Designing a minibinder against a thioredoxin-like protein from Endogonales

Target sequence: MSFRDIVRLPILSIFHSPACSKSRATLAILERAIPTAGDPTVPRFRLDVVEYTKQPPTSTQLRLAAQYLGLQGEAVQAMLRPDAPKVRDVDEMIQVVGQDPARLERPIVVDWEGAKAVIGRPPERVEELIRERIEGKDE

Starting minibinder: SALRRIVALAYPYYIYIRDRINAEEEKEEEGEGKKKKKKKKKKRAEILDRIFQRALLLFAILEAAAA

A model of the two together, with the target as the first chain:
Amino acid sequence: MSFRDIVRLPILSIFHSPACSKSRATLAILERAIPTAGDPTVPRFRLDVVEYTKQPPTSTQLRLAAQYLGLQGEAVQAMLRPDAPKVRDVDEMIQVVGQDPARLERPIVVDWEGAKAVIGRPPERVEELIRERIEGKDE
Amino acid sequence: SALRRIVALAYPYYIYIRDRINAEEEKEEEGEGKKKKKKKKKKRAEILDRIFQRALLLFAILEAAAA
């Protein structure tokens, strides 16, 4: 990796709630994975932490996340809290989150370059996403 | 794939713009009531969505021109 390539690290985003223990645990796993083994001054990826109740996800972010999770139609309900209104498709899910961002299931972790996402429930689910990022299998 | 490349290029640009907008709006939100903050937060999400869509379009055009 040349010095020019260091500044173009892939970005992982976590749609995070500090009030949620699973979200905090997922964030901790991501943070521990950033340093390169053998050289902790070289990060392996950039982490974009979004507190979605303060910074609601954009419609396009939600649409891409659903696509990366492999969710369509009624299955997008998995991106919402259990007590959220029933939705029929991605457009309705986006409307529900737009009306009340607290209805978003958390945490959702997205690897934008890898076009992959997971819901961190249980938090350890994010480890496979990280492994794939670090090993470069999606290249 | 082209979509993955386009998103990878657009997202750092989106983050940069998002952070500047958030810093400006945090200054404006000082002293505002809860209802006003919720309304501004929703409006900001719509503005940011347009910005992200435009970044995706820009990099899609650049990617196509490089092909």
């Amino acid at each position: 990796m040349s010095f020019r390539d260091i500044v173009r690290l892939p970005i992982l985003s976590i749609f995070h709630s500090p009030a949620c223990s699973k979200s905090r645990a997922t964030l901790a796993i991501l943070e521990r994975a950033i340093p390169t083994a053998g050289d902790p001054t070289v990060p392996r990826f950039r982490l974009d932490v979004v507190e979605y109740t303060k910074q609601p996800p954009t419609s396009t972010q939600l649409r891409l996340a659903a696509q990366y999770l492999g969710l369509q139609g009624e299955a997008v309900q998995a991106m919402l809290r259990p007590d959220a209104p029933k939705v029929r498709d991605v457009d309705e899910m986006i409307q529900v989150v737009g009306q009340d961002p607290a209805r978003l299931e958390r945490p959702i972790v997205v690897d934008w370059e890898g076009a992959k996402a997971v819901i961190g429930r249980p938090p350890e689910r994010v480890e496979e996403l990280i492994r794939e990022r670090i090993e470069g299998k999606d290249e | 794939s082209a979509l993955r490349r386009i998103v990878a290029l657009a997202y750092p640009y989106y983050i940069y713009i998002r952070d500047r907008i958030n810093a400006e709006e945090e200054k404006e939100e000082e002293g505002e009531g809860k209802k006003k903050k919720k309304k501004k937060k929703k409006k900001r999400a719509e503005i940011l969505d347009r910005i992200f869509q435009r970044a995706l379009l820009l990099f899609a055009i650049l990617e196509a021109a490089a092909a």

All structures and changes in binding described here are computed predictions, not measurements.

A8, in the binder's first helix, rests against target E113. What does A8E do?

Prediction: Binding is expected to be much weaker, and no reliable complex emerges. Glutamate probably crowds the site while placing a negative charge beside another. The starting design remains the current lead.

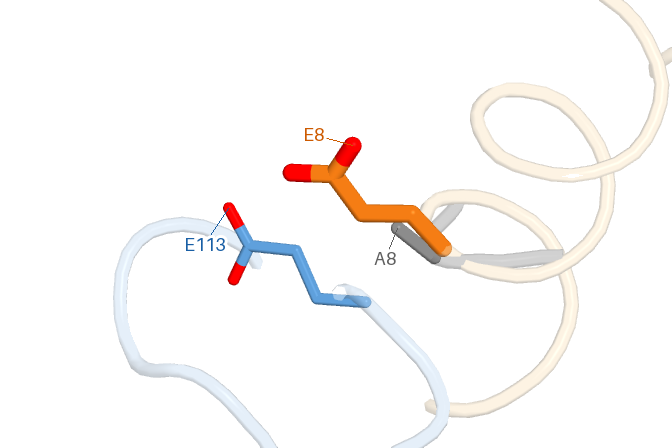
A8E beside target E113, with the old side chain gray, the new one orange and target residues blue. Only one of the repeated predictions is pictured each time, with dashes for its possible hydrogen bonds; the description keeps to bonds found in a majority of the models.

Further along that helix, binder N22 hydrogen-bonds to target Q55. How does N22Y fare?

Prediction: The mutation is predicted to improve binding, and this mutant becomes the current lead. Y22 packs against Q55, although binder R18, K41 and R44 lose contacts with target K54 or Q55. The broad ring may suit this loop better than a small amide does.

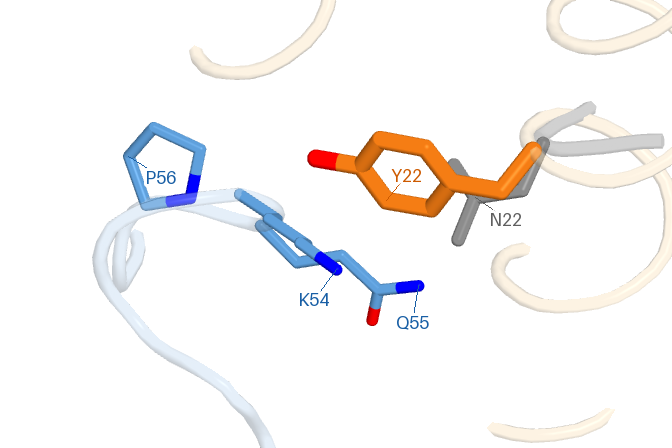
N22Y with target K54, Q55 and P56.

Binder Y14, also in the first helix, lies against target Q61. What follows from Y14S?

Prediction: Predicted binding is far weaker, with no dependable placement on the target. Serine is probably too short to cover the surface that the ring did. Y14 stays.

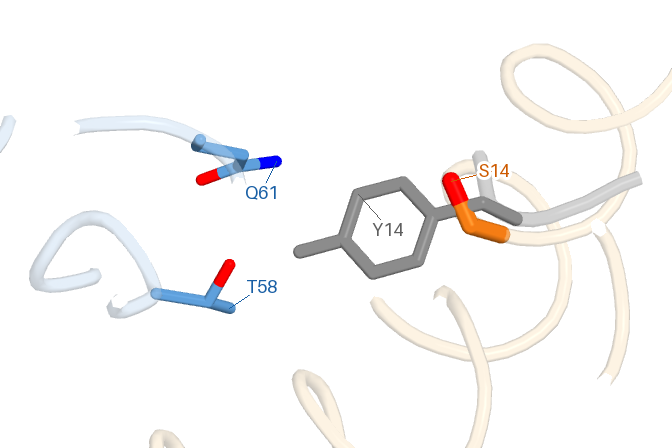
Y14S with target T58 and Q61.

Near the binder's N-terminus, R4 packs against target G114 and A115. What is the effect of R4A?

Prediction: This mutant is superior by the score and becomes the current lead. A4 only grazes target Y68, W112, E113 and A115, but binder V7 now reaches target L64. Removing the long side chain may let the helix settle against this hydrophobic patch.

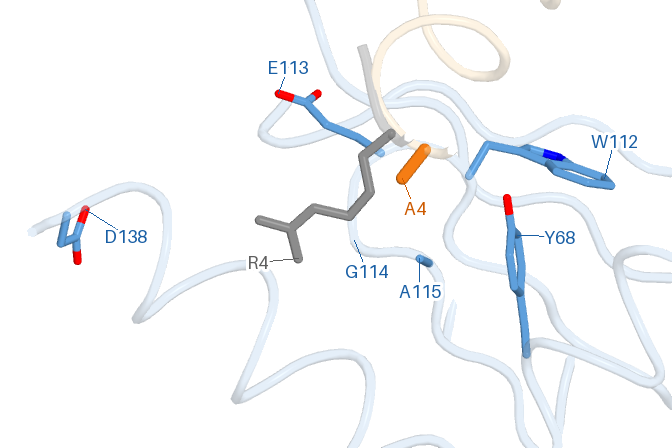
R4A with target Y68, W112, E113, G114 and A115.

In the second helix, binder D49 packs against target T58 and S59, hydrogen-bonding to T58, T60 and the backbone of S59 and T60. How does D49S compare?

Prediction: It is expected to reduce affinity, so D49 stays. Serine still bonds to S59 and T60, but loses the hydrogen bond to T58 and the packing on S59. A carboxylate probably suits this cluster of hydroxyls and backbone amides better.

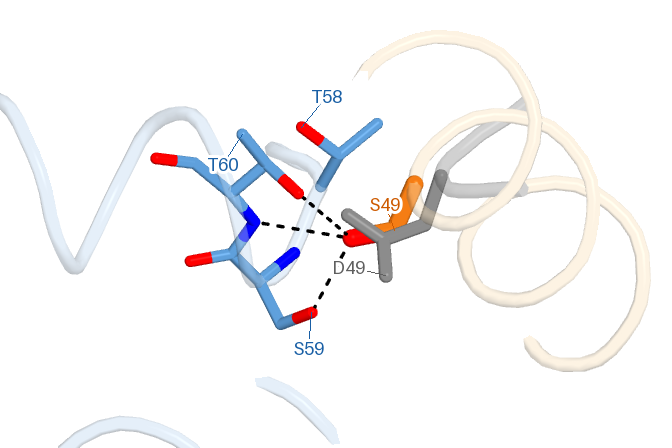
D49S with target T58, S59 and T60.

Binder L3 brushes target L64 and Q67, I15 packs on target I11 and D48, R18 forms a salt bridge with D48, and F52 sits against target T60, Q61 and L64. What happens with L3F, I15L, R18E and F52D together?

Prediction: The mutant is far inferior by the score, yields no convincing complex and is dropped. R18E could turn attraction into repulsion, and F52D puts a charge on a partly hydrophobic surface, but no single mutation can be blamed.

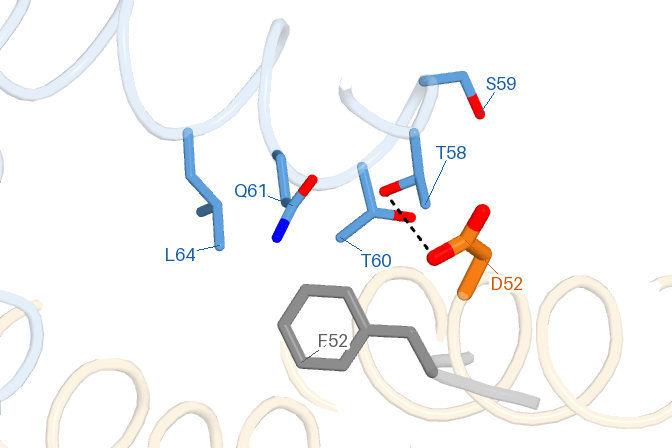
F52D with target T58, S59, T60, Q61 and L64.

Binder Y11 packs on target I11 and W112 and hydrogen-bonds to S13, D48 and Q61. Binder R18 pairs with target D48, Y22 lies on target Q55, and K41 touches target P56 and bonds to the T53 backbone. What comes of combining Y11N, R18W, Y22M and K41E?

Prediction: The set is predicted to impair binding severely, leaving the binder's position uncertain, and is not kept. Asparagine probably cannot span the site that Y11 fills, and tryptophan cannot form a salt bridge, though the individual effects are unresolved.

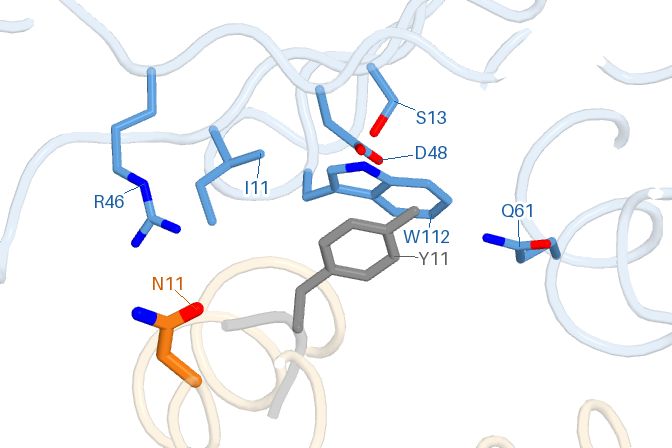
Y11N, laid onto the earlier design's pose, with target I11, S13, D48, Q61 and W112.

In the first helix, binder P12 packs on target I11, while Y16 and the terminal S1 make no lasting contact. In the second, A45 grazes target P56 and T58. What do S1N, P12R, Y16P and A45T do together?

Prediction: Predicted binding is stronger, and all four mutations enter the current lead. R12 still packs on target I11, and adds a salt bridge to E113 and a hydrogen bond to the L9 backbone, despite the like charge of target R46 nearby. T45 packs on target T58, while N1 and P16 make no steady contact. Binder A8 gains target W112, Y11 trades packing on target I11 and its Q61 hydrogen bond for packing on D48 and Q61, and D49 loses its bond to the target S59 backbone. R12 and T45 are plausible contributors, but neither is tested alone.

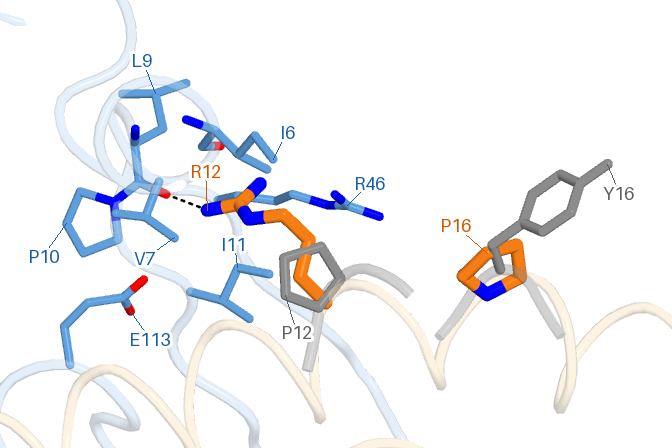
P12R and Y16P with target L9, P10, I11, R46 and E113.

Binder Y22 rests on target Q55. What does Y22Q change?

Prediction: Affinity is expected to fall sharply, with no trustworthy complex, so Y22 stays. Losing the ring's packing may matter, but the contacts do not explain so large a drop, since the similar asparagine sits here in the starting design.

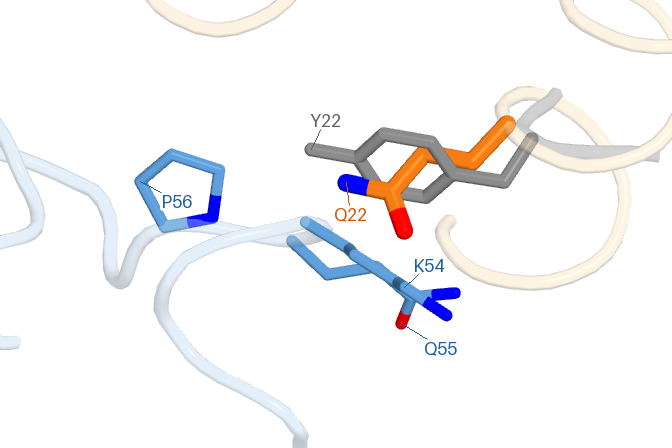
Y22Q, laid onto the earlier design's pose, with target K54, Q55 and P56.

Binder A8 packs on target W112 and E113, R12 engages target L9, I11 and E113, I15 lies on target I11 and D48, and K38 bonds to the target Q99 backbone. How do A8D, R12F, I15D and K38T fare together?

Prediction: Predicted binding is much weaker, no credible arrangement is found, and the current lead stands. The aspartates would face the acidic E113 and D48, and R12F removes a salt bridge. Repulsion would fit the earlier A8E result, though the causes cannot be separated.

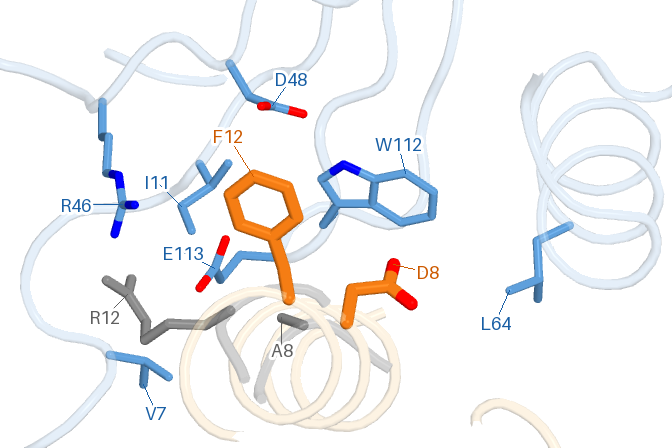
R12F and A8D, laid onto the earlier design's pose, with target I11, D48, W112 and E113.

Binder V7, in the first helix, packs against target L64 and W112. What about V7I?

Prediction: The score is essentially unchanged, and V7 is retained. Isoleucine touches the same residues, suggesting that the patch accepts an extra carbon without rewarding it.

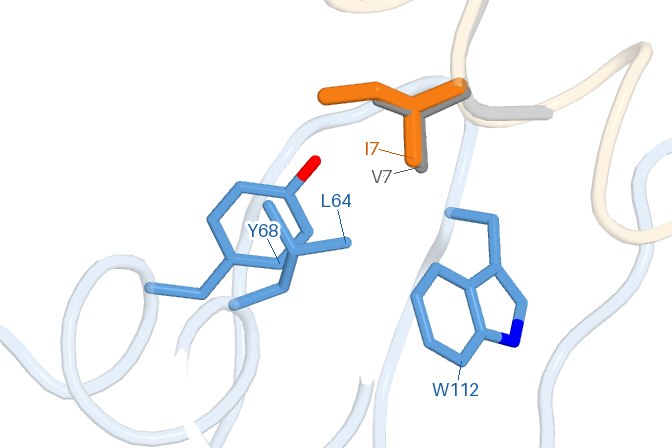
V7I with target L64, Y68 and W112.

Binder L9, in the same helix, has no steady contact with the target. What is expected of L9S?

Prediction: Predicted binding is about the same, and L9 stays. Serine makes no lasting contact either, which probably explains the tolerance. Binder R12 comes near the like charge of target R8, at no evident net cost.

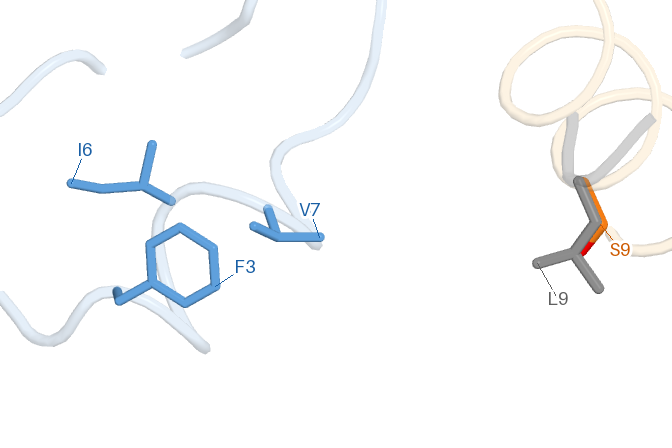
L9S with target F3, I6 and V7.

From the second helix, binder F52 packs on target T60, Q61 and L64. What does F52S do?

Prediction: It is predicted to impair binding greatly and is rejected. Serine bonds to target T58 and packs on T58 and T60, but no longer packs on Q61 or L64. Binder K41 and T45 also lose contacts, while Y11, Y14 and D49 gain some. These gains apparently cannot replace the ring's hydrophobic coverage.

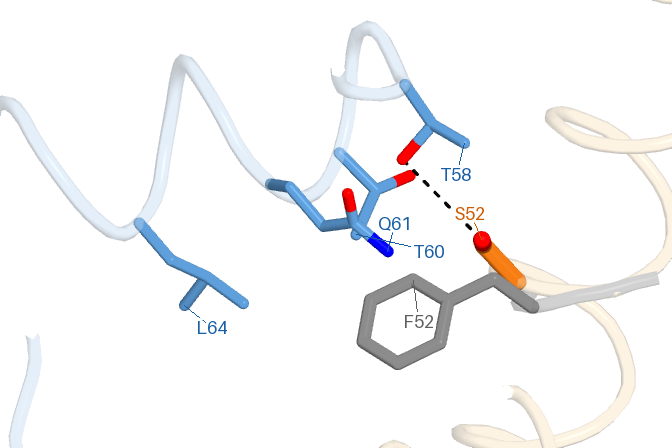
F52S with target T58, T60, Q61 and L64.

Binder L9 has no steady partner, K41 contacts target T53 and P56, K42 skims target G98, and F52 covers target T60, Q61 and L64. What results from L9G, K41R, K42A and F52N?

Prediction: The mutant is inferior by the score and is set aside. N52 bonds to target T58 and Q61 and packs on T60, but misses L64. R41 keeps P56 without the T53 bond, and G9 and A42 make no steady contact. Binder T45 and Q53 lose contacts, while Y14 gains target T58. Loss of the ring is a likely cause, as with F52S, but the other mutations may contribute.

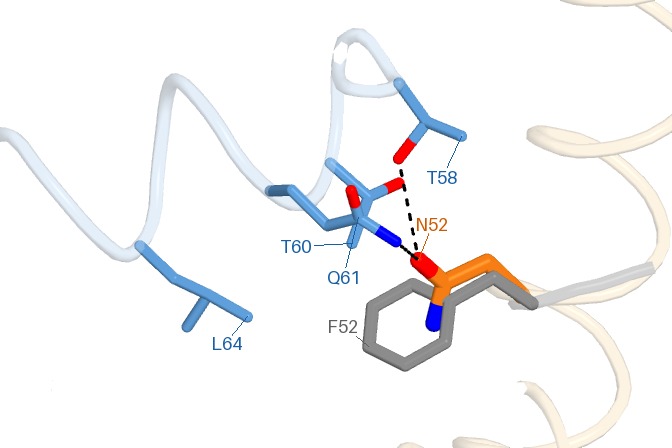
F52N with target T58, T60, Q61 and L64.

Binder F59, late in the second helix, makes no lasting target contact. How does F59Q compare?

Prediction: Expected affinity hardly moves, and F59 is kept. Glutamine also stays clear of the target. The salt bridge from binder R12 to target E113 disappears, suggesting that it is not essential.

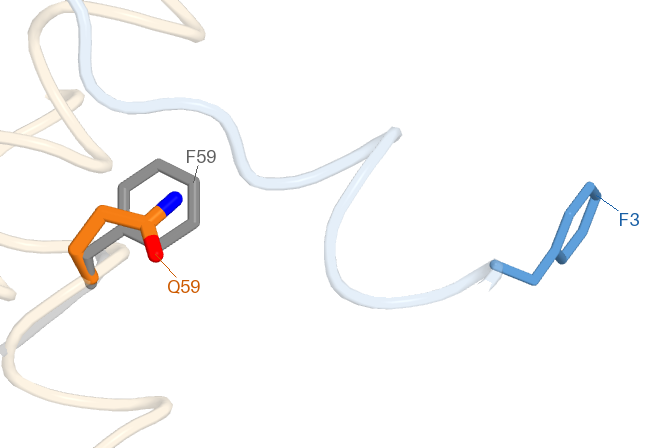
F59Q with target F3.

Binder R20, in the first helix, has no steady partner on the target. What follows from R20K?

Prediction: Predicted binding holds level, and R20 stays. Lysine keeps the charge and likewise makes no steady contact, so the target probably sees little difference.

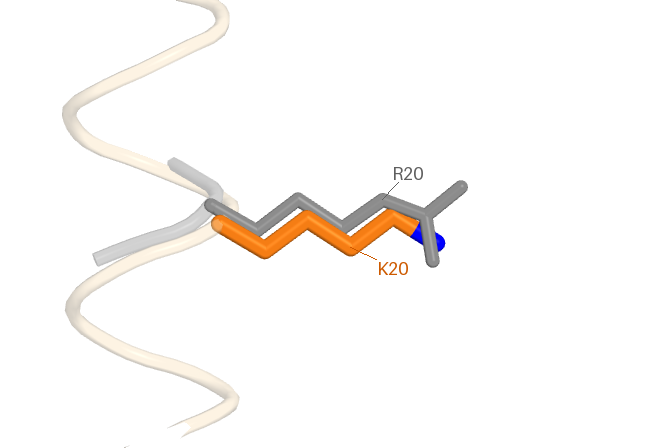
R20K, with no target residue close enough to be drawn.

The best design overall carries S1N, R4A, P12R, Y16P, N22Y and A45T. Its predicted binding is much stronger than that of the starting design, and its interface is modelled with confidence.

Final sequence: NALARIVALAYRYYIPIRDRIYAEEEKEEEGEGKKKKKKKKKKRTEILDRIFQRALLLFAILEAAAA

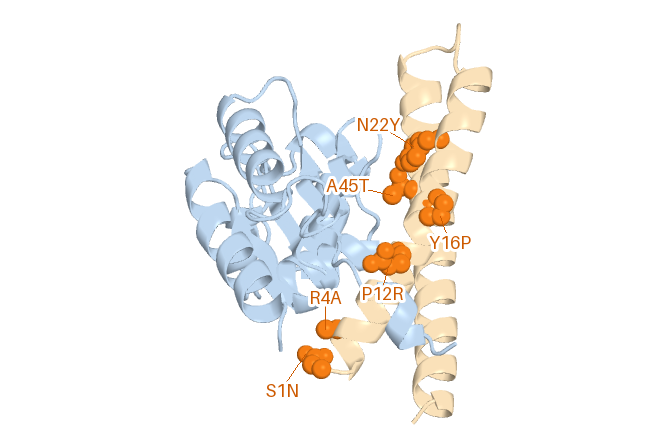
The final complex, with the target pale blue, the binder pale orange and side chains that differ from the start as orange spheres.

The predictions favor aromatic rings at binder positions 14, 22 and 52, against target Q61, Q55 and the T60, Q61 and L64 surface, respectively. Binder D49 is preferred over serine beside target T58 to T60. Near target L64, W112 and E113, the favored pattern is alanine at binder positions 4 and 8, with valine or isoleucine at 7.

Around target D48, the modelled interface uses binder Y11 for packing and hydrogen bonds, I15 for hydrophobic contact and R18 for a salt bridge, while R12 reaches target E113 and T45 meets target T58. These residues are only ever changed in groups, so their individual value is less certain. Binder positions 9, 20 and 59 tolerate the single mutations tried. The predictions argue against acidic side chains facing target E113, and probably D48, and against trading the interface rings for smaller polar residues, even ones that add hydrogen bonds.